# Side-chain edits in a minibinder against a Saccharomonospora phosphopantetheine-containing protein

The target was a phosphopantetheine-containing protein from Saccharomonospora: MTMPDAGEKGSSDQIGKWLVQQVSAFSGVAAEQIDVTAPLSEYGLDSVSALAICAAIEDEYDIEIEPTLLWDVDTVSALVDSIVERLP

The starting design was a 91-residue minibinder: SRARKRRIRRLMIAAVFAYARYGDAALAQRYIRETRRAAEQLPPSPVRERVRELFPRYLEIHPTLRAARSERELSERLIRIFLILRAIRRA

This is the structural model for those sequences.
């Protein structure tokens, strides 16, 4: 049996949806209210949340990112691009 | 083994979040117990040896996460945990 999301996991759209869920979970902001083009600083992520999201990204996509990546005032869209650039 | 490493890392992240973000020591300890069980159930392998080496270092840092006196101190401790998580992933 093939996995339903195999091959789609690395698409910008699927990564964006996944990231919105992570930002929602760790910020407490509803996923529907997260604008992928808005600065992540608008969602009030603290150091614990930023670490958790960075670690979750490395875990989910099997890539390496800087632990301070989310502190660079990026958007979900920019973070998607960073992940895509690092995918094999 | 890859799935087992991922489960261990996700439990470790959950324990950090429960304790450091929410101060829920009981929940954090449940995640730590599950992490210990998952580590003990790893088959004999270089992965198992690496996890056995790294988990005590994680346990030294985890209880200090709420004793940090500044955001800078907290960030330094969190980065040390992040590097442990990465080392487990690389194992």
């Amino acid at each position: 049996m093939t996995m339903p999301d195999a091959g789609e996991k690395g698409s910008s759209d699927q990564i964006g949806k996944w990231l919105v869920q992570q930002v929602s979970a760790f910020s407490g902001v509803a996923a529907e209210q997260i604008d992928v083009t808005a600065p992540l600083s608008e969602y009030g992520l603290d150091s614990v949340s930023a670490l958790a999201i960075c670690a979750a990204i490395e875990d989910e996509y099997d890539i390496e990112i800087e632990p301070t990546l989310l502190w660079d005032v990026d958007t979900v869209s920019a973070l998607v691009d960073s992940i895509v650039e690092r995918l094999p | 083994s890859r799935a087992r490493k991922r489960r261990i890392r996700r439990l470790m992240i959950a324990a950090v979040f429960a304790y450091a973000r929410y101060g829920d020591a009981a929940l954090a300890q449940r995640y730590i117990r599950e992490t210990r069980r998952a580590a003990e159930q790893l088959p004999p392998s270089p992965v198992r040896e690496r996890v056995r080496e790294l988990f005590p270092r994680y346990l030294e840092i985890h209880p200090t996460l709420r004793a940090a006196r500044s955001e800078r101190e907290l960030s330094e401790r969190l980065i040390r945990i992040f590097l442990i998580l990465r080392a487990i992933r690389r194992a």

All structures and effects on binding described here were computed, not measured.

The site on the target had a nonpolar patch (Phe26, Val48, Leu51, Ala52, Cys54, Ala55, Pro67) bordered by acidic residues (Asp46, Glu58, Asp59, Glu60, Asp62, Glu64). The binder's first helix met it with Ile13, Phe17 and several arginines, and its fourth helix with Leu78, Ile79, Phe82 and more arginines.

## Trial 1: Phe17Asn/Leu78Met

Binder Phe17 rested against target Phe26 and Val48, and binder Leu78 against target Ser47, Val48 and Leu51. Together, the edits were predicted to disfavor binding, and the starting design was kept. Asn17 only grazed the patch, while Met78 retained target Val48 and Leu51. Lost nonpolar contact was a plausible cause, though neither edit was tested alone.

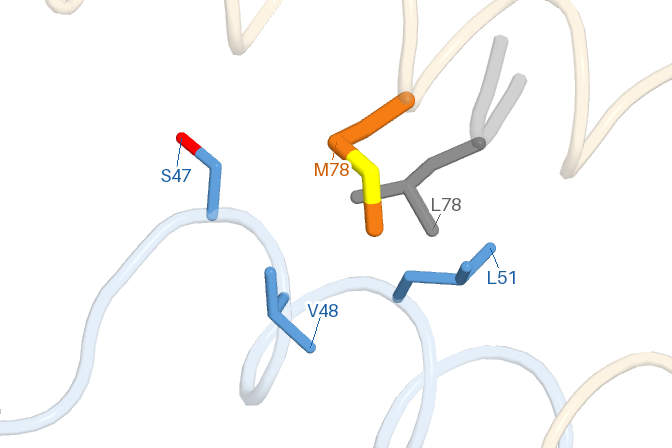
Leu78Met beside target Ser47, Val48 and Leu51, with the old side chain gray, the new one orange and target residues blue. These views use one predicted model apiece and draw its polar contacts as dashes; the description keeps to bonds found in a majority of the models.

## Trial 2: Arg9Tyr

Arg9, on the binder's first helix, formed a salt bridge with target Asp59. With tyrosine, predicted binding was about unchanged, and the edit was not kept. Tyr9 lay against target Ala55 and Asp59 and hydrogen-bonded to the Ala55 backbone, perhaps offsetting the lost charge pair.

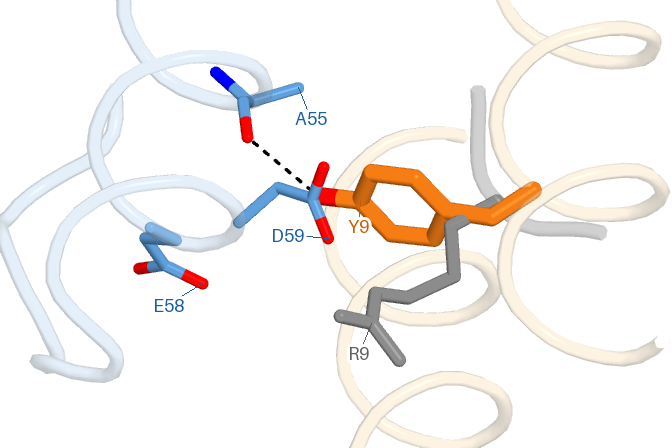
Arg9Tyr beside target Ala55, Glu58 and Asp59.

## Trial 3: Arg9Ile/Leu78Ile

Isoleucines replaced the arginine paired with target Asp59 and the leucine touching target Ser47, Val48 and Leu51. The computed verdict was unfavorable, and both were dropped. Ile9 found no steady partner, and Ile78 kept only target Val48 and Leu51. Either loss could have mattered.

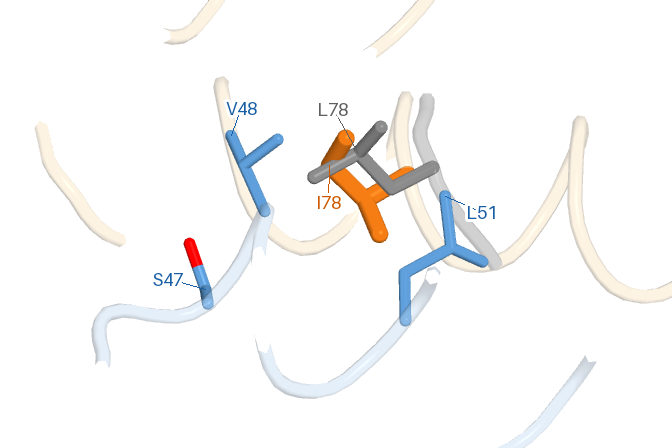
Leu78Ile beside target Ser47, Val48 and Leu51.

## Trial 4: Arg9Asn/Phe17Val

Binder Arg9 bridged to target Asp59, while binder Phe17 covered target Phe26 and Val48. The variant's affinity was estimated to be higher, making it the best design so far. Asn9 had no steady contact, and Val17 kept only target Phe26. Elsewhere, binder Arg6 and Arg86 gained salt bridges to target Glu60 and Glu64 respectively, and binder Ser75 lost its hydrogen bond to target Ser47. Smaller side chains may have let the helices settle differently.

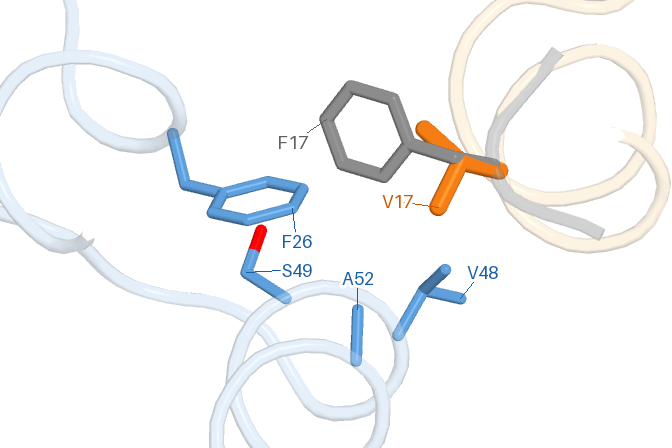
Phe17Val beside target Phe26, Val48, Ser49 and Ala52.

## Trial 5: Ile13Val/Phe82His

Binder Ile13 touched target Ala52 and Ala55, and binder Phe82 sat among target Leu51, Cys54, Ala55, Glu58 and Pro67. Predicted binding moved downward, and the pair was discarded. His82 hydrogen-bonded to target Glu58 but lost Leu51, and both new residues lost target Ala55. The polar bond probably could not repay the thinner packing.

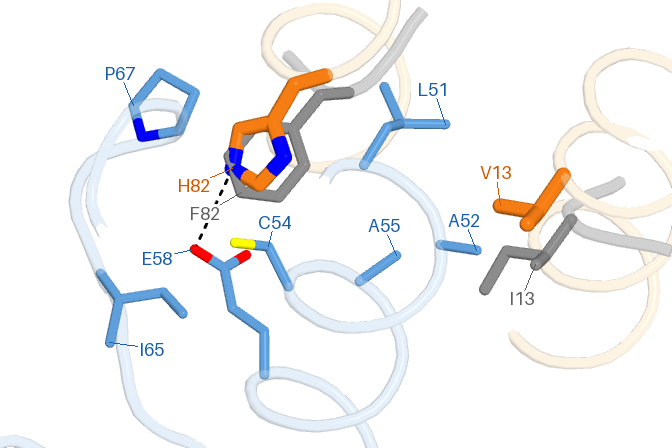
Phe82His and Ile13Val beside target Leu51, Ala52, Cys54, Ala55, Glu58 and Pro67.

## Trial 6: Arg90Lys

Arg90, near the binder's C-terminus, paired with target Glu64. The edit had a neutral influence on modelled binding and was not kept. Lys90 made the same salt bridge, suggesting that either cation served, although binder Arg6 lost its bridge to target Glu60.

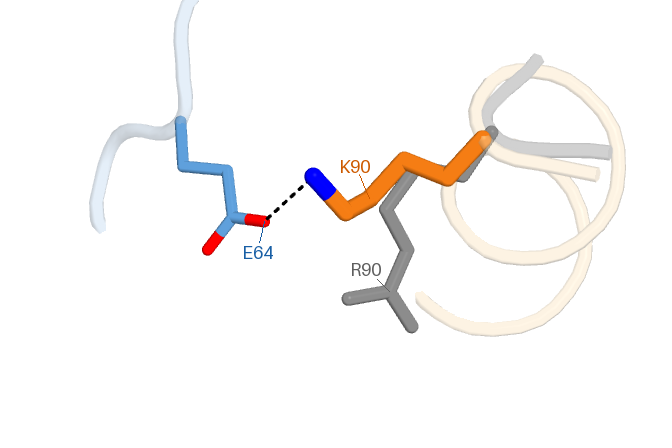
Arg90Lys beside target Glu64.

## Trial 7: Ser75Val

Ser75, on the binder's fourth helix, now only brushed target Ser47. Predicted binding improved, and Val75 joined the best design so far. It lightly touched target Ser47 and Leu51, while binder Phe82 lost its packing against that leucine. These contacts did not readily explain the gain, though a nonpolar group may have suited the patch's edge.

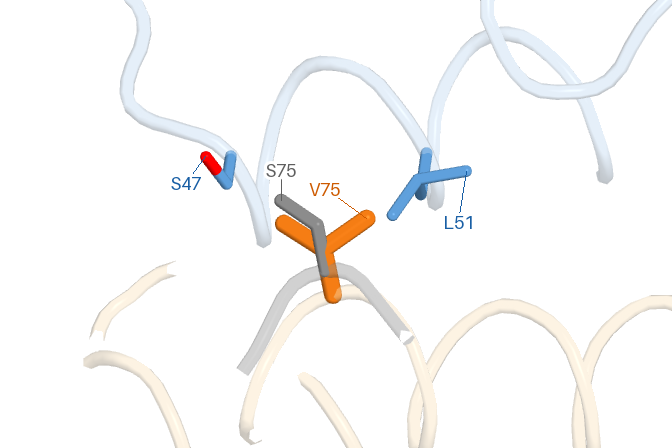
Ser75Val beside target Ser47 and Leu51.

## Trial 8: Asn9Arg

Binder Asn9, which scarcely reached target Asp59, was returned to arginine. The computed verdict was unfavorable, so asparagine stayed. Arg9 regained its salt bridge to target Asp59, and binder Arg89 gained one to target Glu64. The contacts did not account for the decline, but exposed salt bridges often barely repay the cost of shedding water.

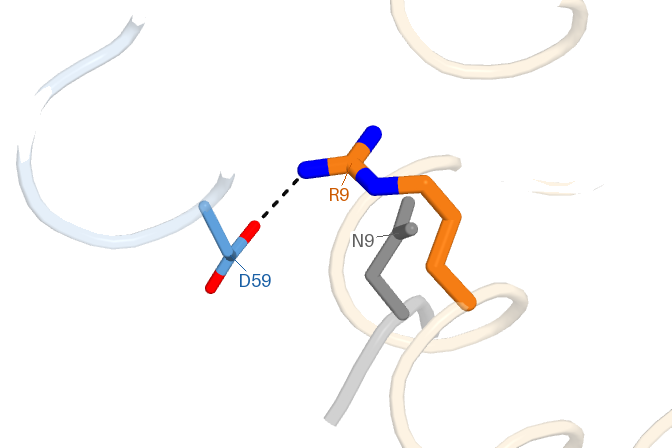
Asn9Arg beside target Asp59.

## Trial 9: Val17Trp/Arg89Lys

Binder Val17 touched target Phe26, while binder Arg89 bridged target Glu58 and Asp62 and hydrogen-bonded to the Ile63 backbone. Affinity was estimated to be far lower than for the best design so far, and neither edit was kept. Trp17 retained target Phe26 and added a hydrogen bond to target Ser49. Lys89 kept target Asp62 and touched Asp59, but lost Glu58 and Ile63. Tryptophan's bulk or the loss of arginine's branched bonding may have been responsible.

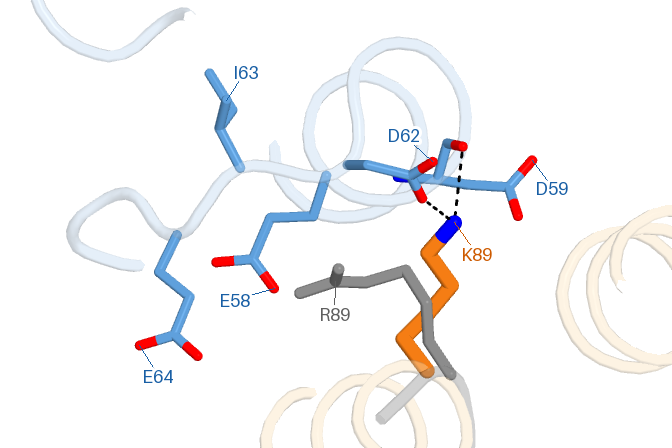
Arg89Lys beside target Glu58, Asp59, Asp62, Ile63 and Glu64.

## Trial 10: Leu78Lys

Binder Leu78 nestled against target Ser47, Val48 and Leu51. Predicted binding fell sharply, so leucine stayed. Lys78 kept both nonpolar contacts and hydrogen-bonded to target Ser47, which lost its bond to binder Glu71. Placing a charge against a nonpolar patch was the likely cost.

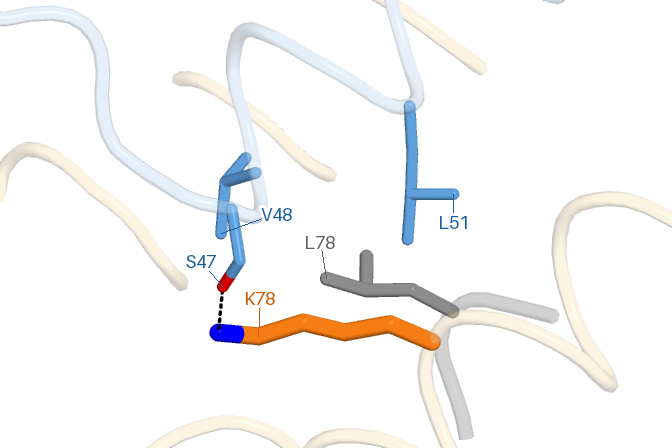
Leu78Lys beside target Ser47, Val48 and Leu51.

## Trial 11: Arg90His

Binder Arg90 lay against target Glu64 in a salt bridge. Histidine was predicted to have little influence on binding and was not adopted. It still touched that glutamate, now with a hydrogen bond, while binder Arg6 lost its bridge to target Glu60. A full charge seemed unnecessary at position 90.

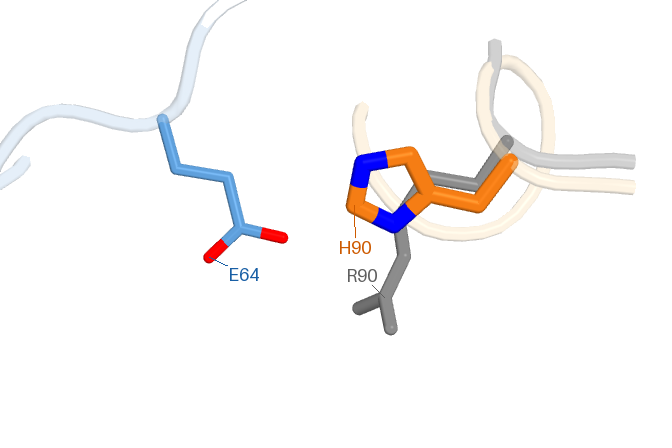
Arg90His beside target Glu64.

## Trial 12: Ala20Tyr/Val75Ser

Ala20, on the binder's first helix, touched target Val48, and binder Val75 skimmed target Ser47 and Leu51. Modelled binding weakened greatly, and the pair was dropped. Tyr20 still met only target Val48, Ser75 grazed target Ser47, and binder Phe82 regained target Leu51. Undoing Ser75Val probably contributed, and tyrosine may have been too bulky.

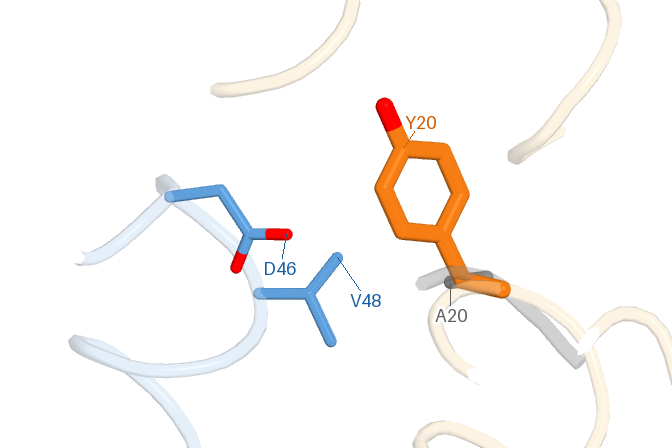
Ala20Tyr beside target Asp46 and Val48.

## Trial 13: Arg86Pro

Arg86, on the binder's fourth helix, paired with target Glu58, lay against Glu64 and hydrogen-bonded to the Ile65 backbone. The computed verdict was strongly unfavorable, and arginine stayed. The variant could not be placed reliably on the target, so its contacts were unknown. Proline cannot make arginine's bonds and lacks a backbone NH, so it may also have disrupted the helix.

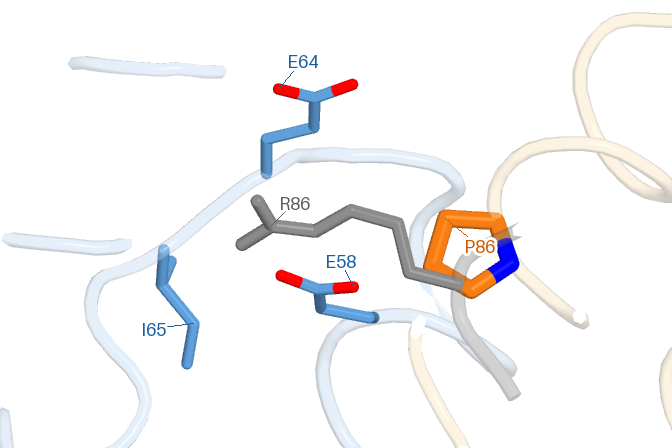
Arg86Pro laid onto the earlier design's pose, beside target Glu58, Glu64 and Ile65.

## Trial 14: Arg21Lys

Arg21, on the binder's first helix, paired with target Asp46, touched Val48, and hydrogen-bonded to target Ser49 and the Phe26 backbone. The variant's affinity was estimated to be higher, and it became the best design so far. Lys21 kept the salt bridge and the contacts with target Val48 and Ser49, but lost the backbone bond. No added contact explained the gain; perhaps the smaller group fitted more easily.

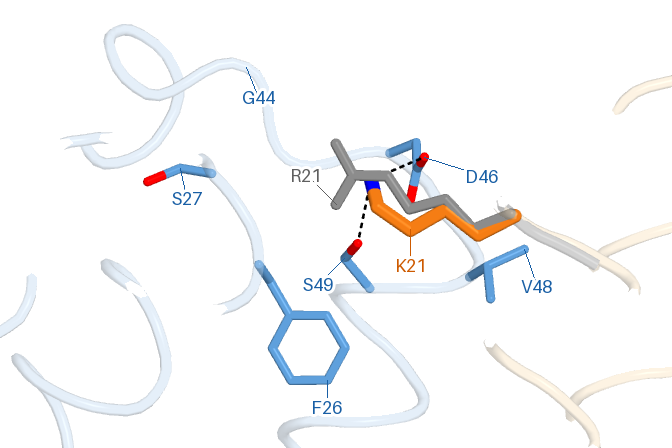
Arg21Lys beside target Phe26, Asp46, Val48 and Ser49.

## Trial 15: Arg6His/Leu78Gly

Binder Arg6 bridged target Asp59 and Glu60, near the like charge of target Lys9, while binder Leu78 covered target Val48 and Leu51. Predicted binding went down, and neither edit was retained. His6 hydrogen-bonded to target Asp59, Gly78 hardly reached target Leu51, and binder Lys21 lost target Val48 and Ser49. Lost salt bridges, lost packing and glycine's flexibility were all possible causes.

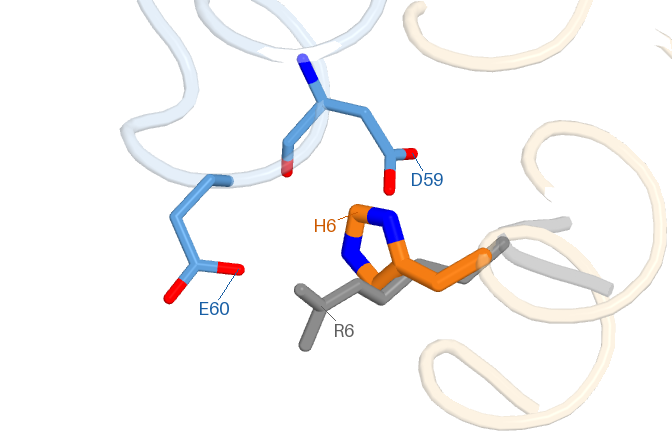
Arg6His beside target Asp59 and Glu60.

## Trial 16: Arg86Leu

Binder Arg86 held target Glu58, Glu64 and the Ile65 backbone. Leucine was predicted to disfavor binding strongly and was rejected. It made only glancing contact with the two glutamates. Because leucine suits helices, this pointed to arginine's polar bonds as the important loss.

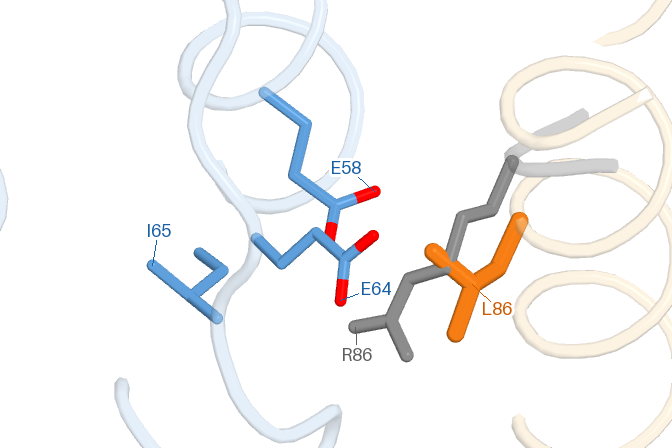
Arg86Leu beside target Glu58, Glu64 and Ile65.

## Trial 17: Glu71Leu/Arg89Asn

On the binder's fourth helix, Glu71 hydrogen-bonded to target Ser47, and Arg89 engaged target Glu58, Asp62 and Ile63. Modelled binding was much weaker than for the best design so far, which stood. Leu71 could not make the hydrogen bond, and Asn89 barely reached the acids. As in trial 9, losing Arg89 was a likely cause, but it was not isolated.

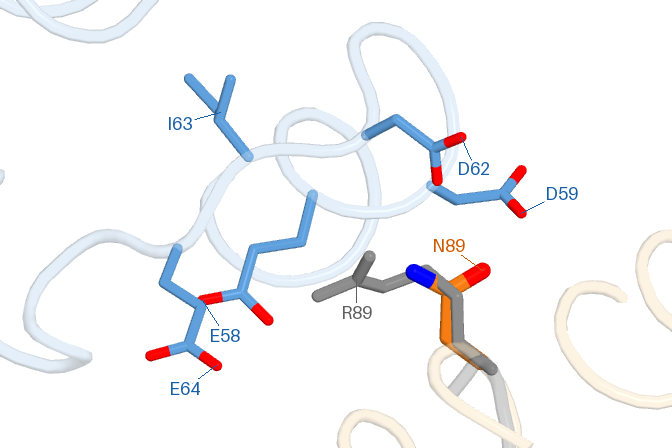
Arg89Asn beside target Glu58, Asp59, Asp62, Ile63 and Glu64.

## Trial 18: Asn9Lys/Arg86Gln

Binder Asn9 grazed target Asp59, and binder Arg86 bonded to target Glu58, Glu64 and Ile65. The computed verdict was unfavorable, and both edits were dropped. Lys9 paired with target Asp59, which lost its bridges to binder Arg6 and Arg10. Gln86 made no salt bridges but hydrogen-bonded to target Glu58 and the Ile65 backbone, possibly explaining a milder decline than with leucine.

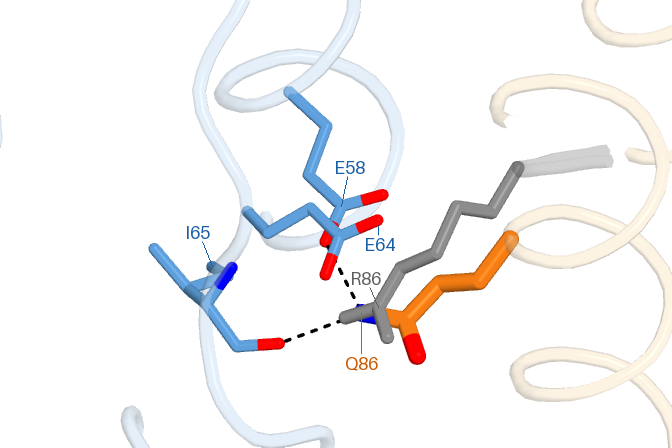
Arg86Gln beside target Glu58, Glu64 and Ile65.

## The final design

The best design overall came from trial 14, carried Arg9Asn/Phe17Val/Arg21Lys/Ser75Val, and had a confidently modelled interface. It was predicted to bind far better than the start.

Its sequence was: SRARKRRINRLMIAAVVAYAKYGDAALAQRYIRETRRAAEQLPPSPVRERVRELFPRYLEIHPTLRAARSERELVERLIRIFLILRAIRRA

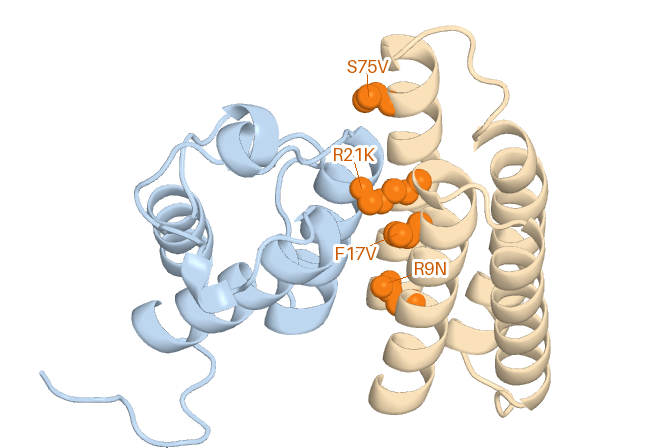
The final complex, with the target pale blue, the binder pale orange and side chains that differ from the start as orange spheres.

## What this target wants from a binder

The predictions favored a nonpolar center flanked by well-placed positive charges. Binder Leu78 and Phe82, with Ile13, Val17, Ala20 and Ile79, covered the target's nonpolar patch. Arginine suited position 86, where it reached two target glutamates and a backbone carbonyl, and probably position 89, which was edited only in pairs.

Single edits favored lysine over arginine at binder position 21, valine over serine at 75, and asparagine over arginine at 9, so an extra salt bridge did not guarantee a gain. Valine at 17 was favored only as part of a pair. Position 90 accepted arginine, lysine or histidine.

The predictions argued most clearly against lysine at binder position 78 and proline or leucine at 86. Paired edits also cautioned against bulky rings at 17 and 20, and against smaller or more polar side chains in the center.